# A nanobody against a thioredoxin-like protein from Arcicella

This site on the Arcicella thioredoxin-like protein mixes aromatic and aliphatic side chains with acidic ones, on a surface made of loops and helices. A binder has to cover the nonpolar groups while leaving nearby charges and backbone groups with either water or a polar partner. All structures and effects on binding described here are computed predictions, not measurements.

Target sequence: MKPLQKLICLSFLLAFLAFKADTNIDLQTKAKSEHKNIVVYFCGSDWCSICTKFKKSFLVKTEVETLLQSQYVYYVADFPQRTKLEPNLEKYNEFLADKLNPEGEFPLLVIADENLVVKEKIHATLSEDLAFQKLKNNGK

Starting nanobody (VHH): QVQLVESGGGLVQAGGSLRLSCAASGSSVSRYSIGWYRQAPGKQRELVAAILTNGHTEYADSVKGRFTLSRDNAKNTVYLQMNSLKPEDTAVYYCNVFGRSAYWGQGTQVTVSS

Structure prediction before any mutation:
Amino acid sequence: MKPLQKLICLSFLLAFLAFKADTNIDLQTKAKSEHKNIVVYFCGSDWCSICTKFKKSFLVKTEVETLLQSQYVYYVADFPQRTKLEPNLEKYNEFLADKLNPEGEFPLLVIADENLVVKEKIHATLSEDLAFQKLKNNGK
Amino acid sequence: QVQLVESGGGLVQAGGSLRLSCAASGSSVSRYSIGWYRQAPGKQRELVAAILTNGHTEYADSVKGRFTLSRDNAKNTVYLQMNSLKPEDTAVYYCNVFGRSAYWGQGTQVTVSS
Repeated sequence: MKPLQKLICLSFLLAFLAFKADTNIDLQTKAKSEHKNIVVYFCGSDWCSICTKFKKSFLVKTEVETLLQSQYVYYVADFPQRTKLEPNLEKYNEFLADKLNPEGEFPLLVIADENLVVKEKIHATLSEDLAFQKLKNNGK
Repeated sequence: QVQLVESGGGLVQAGGSLRLSCAASGSSVSRYSIGWYRQAPGKQRELVAAILTNGHTEYADSVKGRFTLSRDNAKNTVYLQMNSLKPEDTAVYYCNVFGRSAYWGQGTQVTVSS
């Protein structure tokens, strides 16, 4: 195989790997390497008033933020309706919703393992003490 | 896989009322958070109203007090009751599950004459 043909084949392989990594490899790869579960927060930052309330009353608490950052791979899957996300980010958030939140519940915290298998769902109607306990119990 | 079909649009005079239907098939509509959107000619599609799985509703400021969402599980349908209609409400109206931005139905045309 001539050097130019090898370079073309390598570029195609790299493009394929980049496409695969762009879909969901970051969360799963990071979770596997760090031996952590994943938490995804589904929200609607520019339309969902109960999402804003849940964030302000629970997610911004120091103990909650510290737990999420230290014991999980934590990701915010935002679904704005009045502004636009970058297309690849929108596609990634839709992929996560298909796996973890197919009903489109907002707000929702989903605890999943490194293979994106759901372990727990935390709805905004759950008391803060029980929500925090679920996060403590599934941390690694 | 839930499928959603819009209906109930039409021509109405300003100050009038219409009720739009978002009929679901393939799954129960109550399992999904449903948004109503509209798109006027030359404008971007905008969220008008949302009903979440727990029954919580959100409304755009331009329609608050005039539009009301409801859900009828026996008919597997979400309704948008539109009262006190204005010419600026003229648009094609769509319903969709949140998180599914790549697929839209045909919509239903609402035309409000002055």

Residues are numbered sequentially along each chain, without an antibody numbering scheme. Each variant is made from, and compared with, the best design so far, called the parent sequence.

## The edge of CDR2 and the CDR1 backbone

Glu58Tyr replaces a CDR2 glutamate that rests against target Cys48 and Ser49 and hydrogen-bonds to the side chain and backbone of that serine. With this substitution, the binder is predicted to track the parent sequence closely. The tyrosine lies against target Trp47 and Gln81 instead, and other contacts rearrange, including loss of the salt bridge from binder Arg31 to target Glu103. New packing may roughly offset the lost interactions. Glu58 stays.

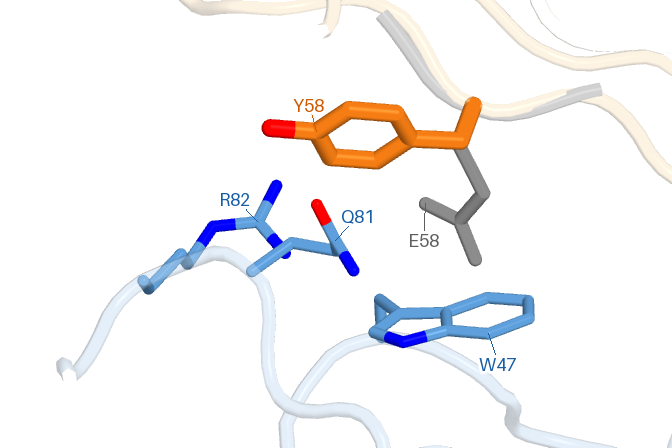
Glu58Tyr near target Trp47, Gln81 and Arg82, with the old binder overlaid on the new pose, the old side chain gray, the new one orange and target residues blue. Only one of the repeated predictions is pictured each time, with dashes for its possible hydrogen bonds; the text follows the consensus of the predictions, so the two can differ.

Ser33Arg changes a CDR1 residue that forms a backbone-to-backbone hydrogen bond with target Glu103 and also bonds to the backbone of target Gly104. The predicted outcome is a large loss of affinity. The variant cannot be placed reliably on the target. Although arginine complements an acidic loop in charge, it probably lacks room where the backbones approach so closely.

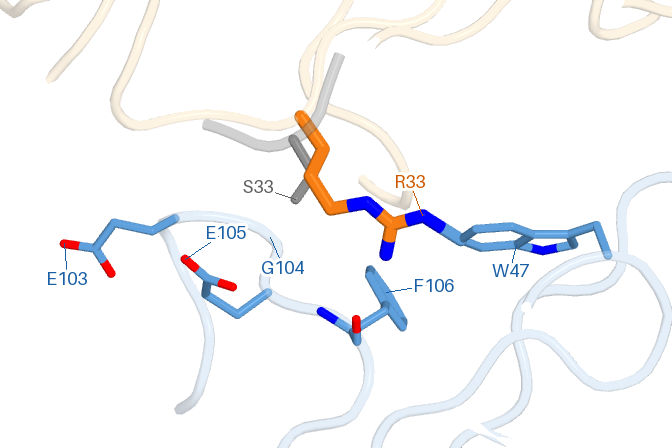
Ser33Arg with target Trp47 and the loop from Glu103 to Phe106.

## CDR3 and CDR2 at the aromatic patch

Phe98Val alters a CDR3 residue that sits against target Trp47 and Phe106. Computed against the parent sequence, the outcome is positive for binding. Valine keeps both aromatic partners, which suggests that a compact, branched side chain fits beside them more comfortably than another ring. The substitution is carried forward.

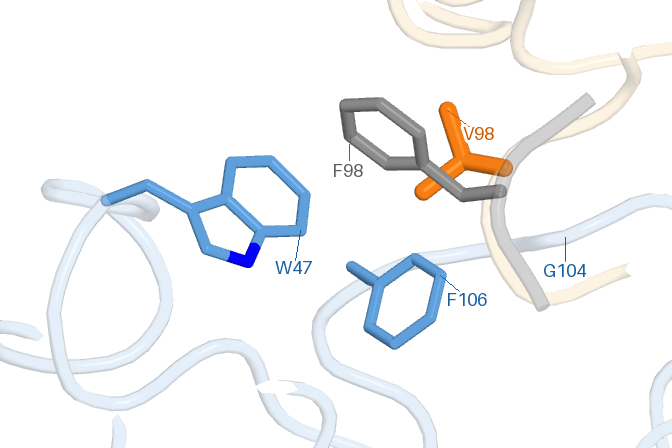
Phe98Val with target Trp47, Gly104 and Phe106.

Leu52Pro replaces the CDR2 leucine that contacts target Trp47 and Ile50. After this substitution, the binder is expected to show much lower affinity than the parent sequence. Proline makes no lasting contact with the target. It lacks the reach of leucine, and its constrained backbone may also distort the loop.

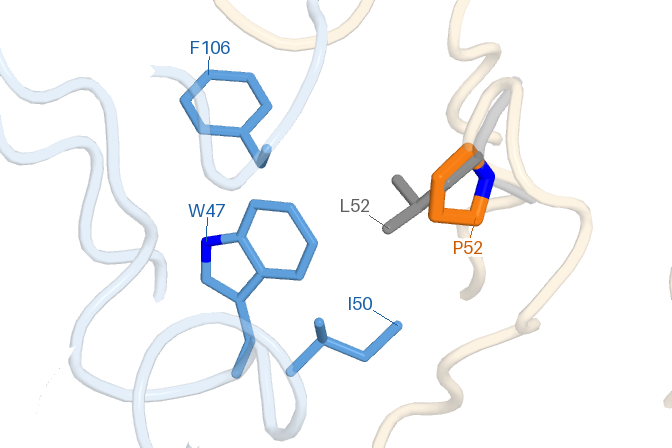
Leu52Pro with target Trp47, Ile50 and Phe106.

## CDR3 along the acidic surface

Arg100Asn removes a positive charge from CDR3, at a residue that only grazes target Asp98. With asparagine here, the binder is predicted to fall far short of the parent sequence. The new side chain has no persistent partner on the target. The arginine probably matters more than its light contact suggests, since a long cationic side chain can attract an acidic surface without close packing.

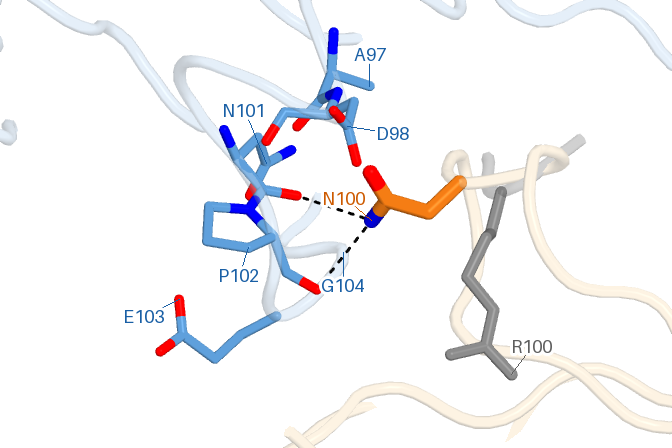
Arg100Asn with target Ala97, Asp98 and the stretch from Asn101 to Gly104.

Val97Tyr enlarges a CDR3 residue that leans on target Glu103. The prediction is a gain of affinity. The tyrosine itself has no consistent target contact, but binder Arg100 now forms a salt bridge with target Asp98, and binder Leu52 reaches target Phe106. The hydrogen bond from binder Tyr37 to target Gln81, seen in the starting design, also returns. The benefit thus seems indirect, perhaps through the way CDR3 is supported. Tyr97 joins Val98 in the parent sequence.

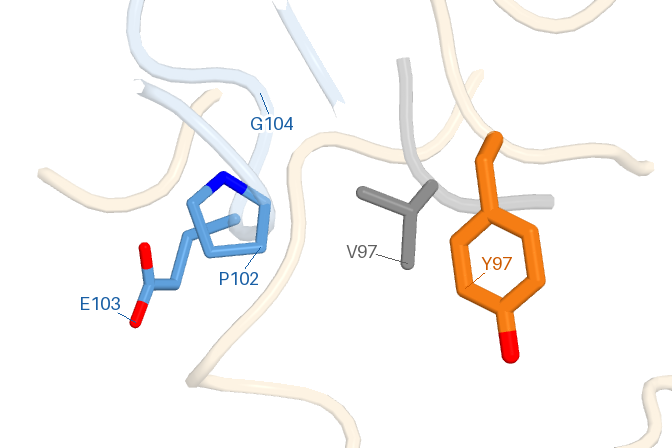
Val97Tyr with target Pro102, Glu103 and Gly104.

## Side chains around target Trp47

Val98Met lengthens the binder side chain that meets target Trp47 and Phe106. Relative to the parent sequence, the computed effect on binding is negative. Methionine retains both contacts and extends to target Gln81. The added reach may not repay the cost of fitting and ordering a longer, more flexible chain.

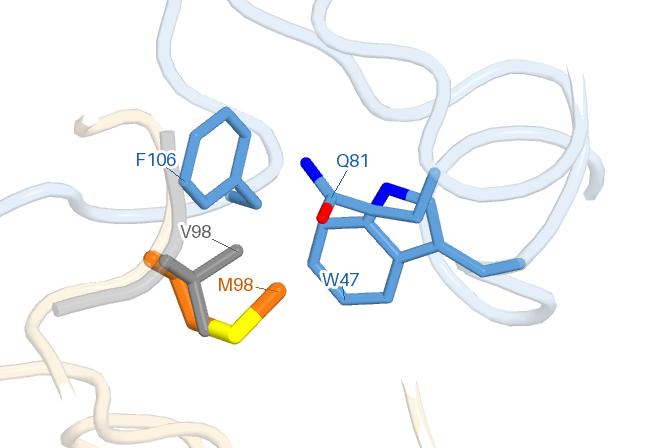
Val98Met with target Trp47, Gln81 and Phe106.

Val98Ala shortens the same valine, again opposite target Trp47 and Phe106. After this change, the binder is expected to lose affinity relative to the parent sequence. Alanine only brushes the rings. Binder Arg100 gains contacts with target Glu94 and Ala97, including a salt bridge to the former, but binder Tyr37 loses its bond to target Gln81 and binder Leu52 leaves target Phe106. Taken with phenylalanine and methionine, this suggests a narrow size preference that valine meets.

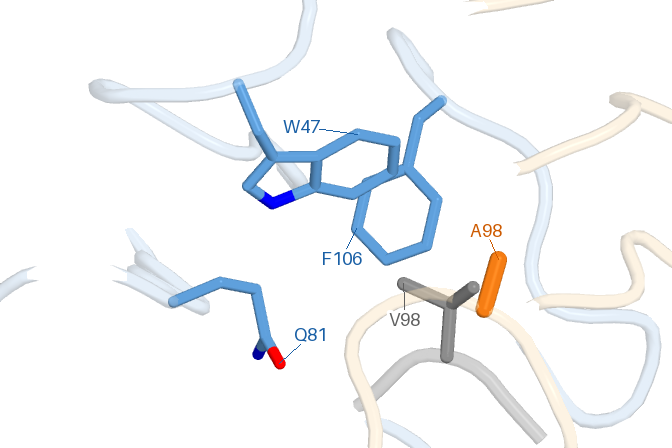
Val98Ala with target Trp47, Gln81 and Phe106.

Leu52Gln puts an amide in place of the binder leucine, which at this stage touches target Trp47, Ile50 and Phe106. As long as it is included, the binder is predicted to underperform the parent sequence. Glutamine contacts target Phe106 and hydrogen-bonds to its backbone, but gives up the other partners. The new bond apparently does not make up for the lost nonpolar packing.

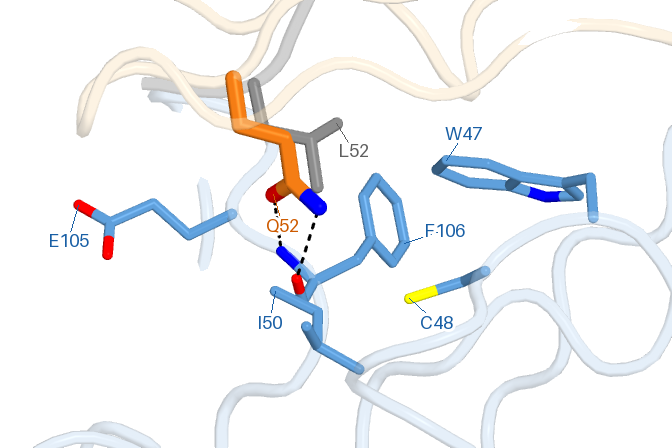
Leu52Gln with target Trp47, Cys48, Ile50, Glu105 and Phe106.

Ala50Ile adds bulk to a CDR2 residue that just reaches target Trp47. The predicted outcome is essentially unchanged affinity. Isoleucine makes fuller contact with the tryptophan, so there seems to be room for it, although the contacts do not explain why it brings no benefit. The parent sequence keeps Ala50.

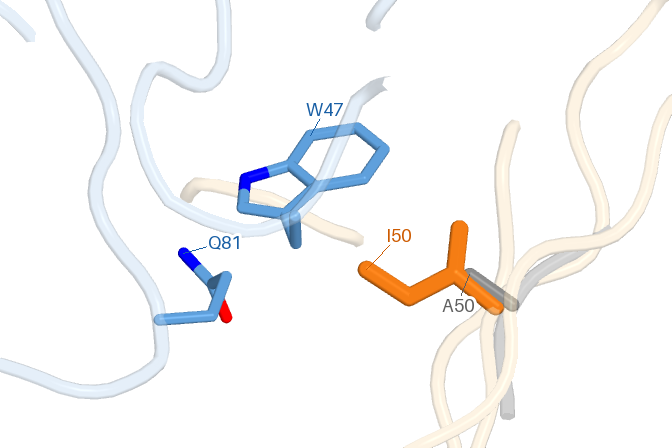
Ala50Ile with target Trp47 and Gln81.

## CDR1 and the flanks of CDR3 and CDR2

Tyr32His exchanges the CDR1 ring that lies against target Glu103 for a smaller one. Computed against the parent sequence, binding is about flat. Histidine touches target Pro102 and Glu103 only lightly, suggesting that a smaller ring can do much the same job and that the tyrosine hydroxyl is dispensable. Tyr32 is retained.

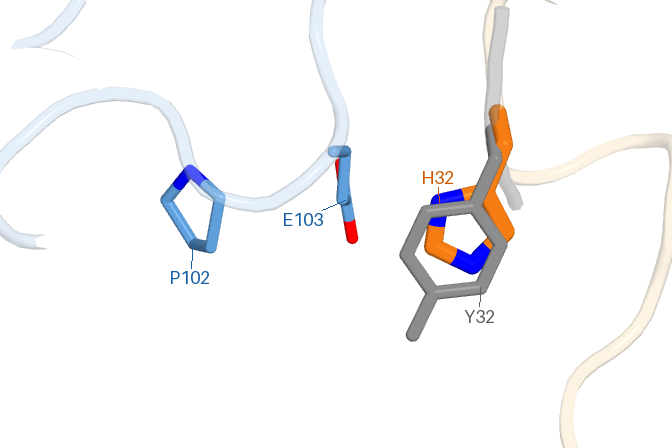
Tyr32His with target Pro102 and Glu103.

Ala102Lys introduces a positive charge at a CDR3 position that has no regular contact with the target. After the substitution, the binder shows a modelled gain in affinity over the parent sequence. Lysine finds no stable partner either, so direct contacts do not explain the result. Longer-range attraction to the acidic site is one possibility. Lys102 is carried forward with Tyr97 and Val98.

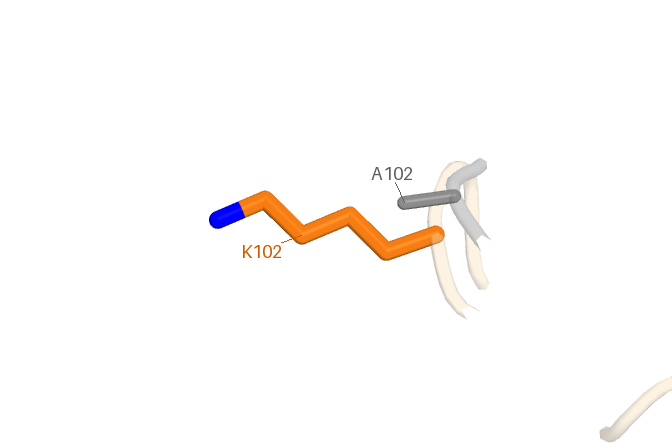
Ala102Lys, with no target residue near enough to be drawn.

Tyr59Pro replaces a CDR2 tyrosine in marginal contact with target Arg82. With proline here, the binder is expected to bind less well than the parent sequence. That light contact disappears, although neighbouring binder Glu58 gains a hydrogen bond to the backbone of target Ile50. The cost may lie within the nanobody, since proline removes both an aromatic ring and a backbone NH from a region that normally forms a strand.

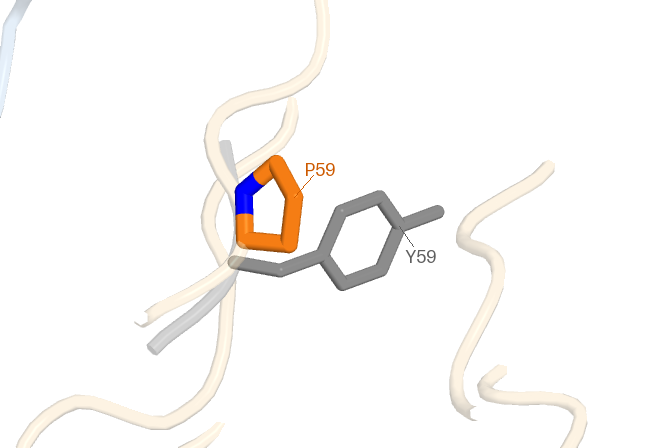
Tyr59Pro, with no target residue within drawing range.

## Residues facing the target loop from Pro102 to Phe106

Leu52Tyr places an aromatic ring where the binder leucine contacts target Trp47 and Phe106. The prediction is a large loss of affinity. Tyrosine lies against target Glu105 and hydrogen-bonds to the backbone of target Phe106, and the nanobody shifts on the site. Binder Arg100 gains a salt bridge to target Glu94, but binder Leu47 loses target Gln81, and binder Glu58 loses its packing with target Trp47 and Cys48. The ring is probably too bulky for the space leucine fills. Like proline and glutamine at this position, it fails to keep contact with target Trp47.

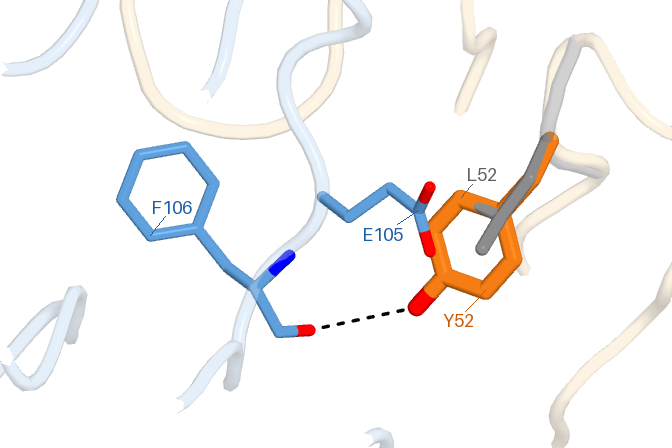
Leu52Tyr with target Glu105 and Phe106, the old binder overlaid on the variant's pose.

Tyr97Val restores the starting residue at a binder position where tyrosine has no sustained target contact. Compared with the parent sequence, the computed outcome is negative for binding. Valine skims target Pro102, Glu103 and Gly104, while binder Leu52 loses target Phe106. That leucine contact appears with Tyr97 and disappears without it, which supports an indirect role for the tyrosine.

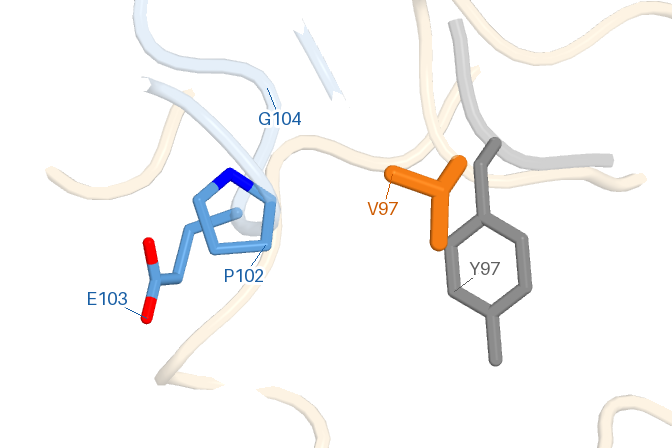
Tyr97Val with target Pro102, Glu103 and Gly104.

Ser33Ala removes the hydroxyl from the binder serine that hydrogen-bonds to the target backbone at Glu103 and Gly104. After this change, the binder is predicted to have lower affinity than the parent sequence. Those bonds give way to faint contact with target Glu103, Gly104 and Phe106. Binder Ser101 also loses its hydrogen bonds to target Glu94, although some packing is gained elsewhere. Alanine could in principle keep the backbone-to-backbone bond, so the hydroxyl probably helps hold the loops in register. Together with the arginine variant, this points to a need for a side chain that is both small and polar.

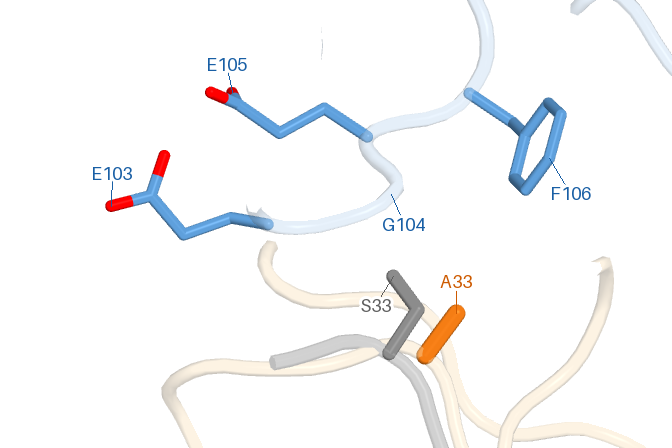
Ser33Ala with target Glu103, Gly104, Glu105 and Phe106.

Tyr32Gly removes the CDR1 side chain that rests on target Glu103. With glycine here, the binder is expected to perform far below the parent sequence. No dependable bound arrangement emerges, so new contacts cannot be assigned. Because histidine is tolerated, the likely cause is the complete loss of the ring, added flexibility next to binder Ser33, or both.

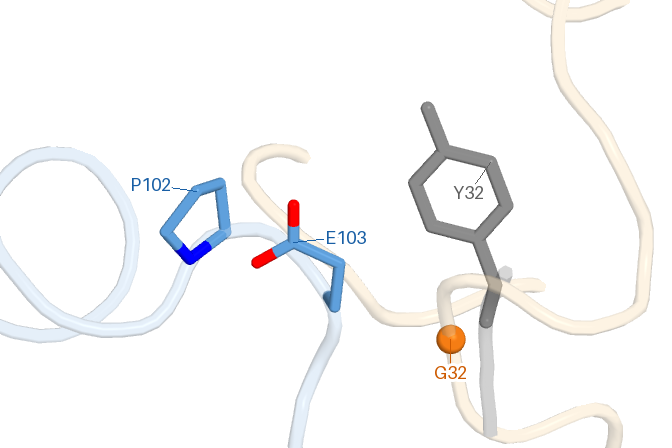
Tyr32Gly with target Pro102 and Glu103, the variant overlaid on the earlier design's pose.

## The whole interface

The best design combines Val97Tyr, Phe98Val and Ala102Lys. It is predicted to bind far better than the starting nanobody, and its interface is modelled with confidence.

Final sequence: QVQLVESGGGLVQAGGSLRLSCAASGSSVSRYSIGWYRQAPGKQRELVAAILTNGHTEYADSVKGRFTLSRDNAKNTVYLQMNSLKPEDTAVYYCNYVGRSKYWGQGTQVTVSS

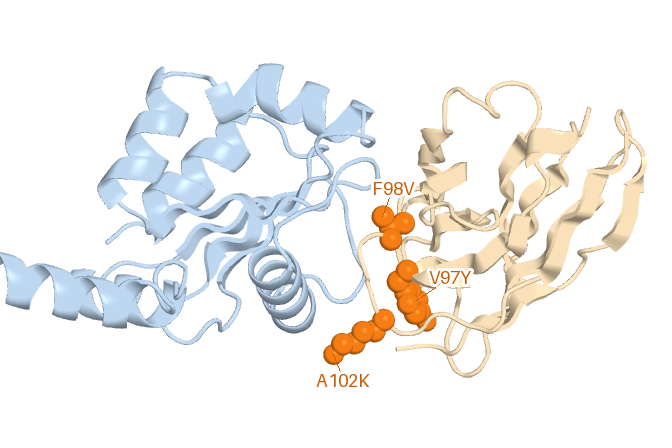
The final complex, with the target pale blue, the binder pale orange and the side chains that differ from the start as orange spheres.

The predictions favor moderately sized aliphatic side chains against target Trp47 and Phe106, namely leucine at binder position 52 and valine at 98. At the target backbone of Glu103 and Gly104, they favor the small, hydrogen-bonding binder Ser33, with a ring such as tyrosine or histidine beside it at 32. Positive charge appears to suit the acidic surface where there is room: binder Arg31 pairs with target Glu103, and binder Arg100 with target Asp98. Binder Tyr97 and Lys102 are favored without any lasting target contact. Hydrogen bonds from binder Tyr37, Glu58 and Ser101 to target Gln81, Ser49 and Glu94, respectively, round out the modelled interface, although tyrosine does about as well at 58.

In the binder, the predictions argue against proline at 52 or 59, glutamine or tyrosine at 52, and alanine, methionine or phenylalanine at 98. They also disfavor arginine or alanine at 33, glycine at 32, a return to valine at 97, and trading the charge of Arg100 for asparagine. Overall, they favor side chains that fit their space and preserve neighbouring interactions over those that simply touch more of the target.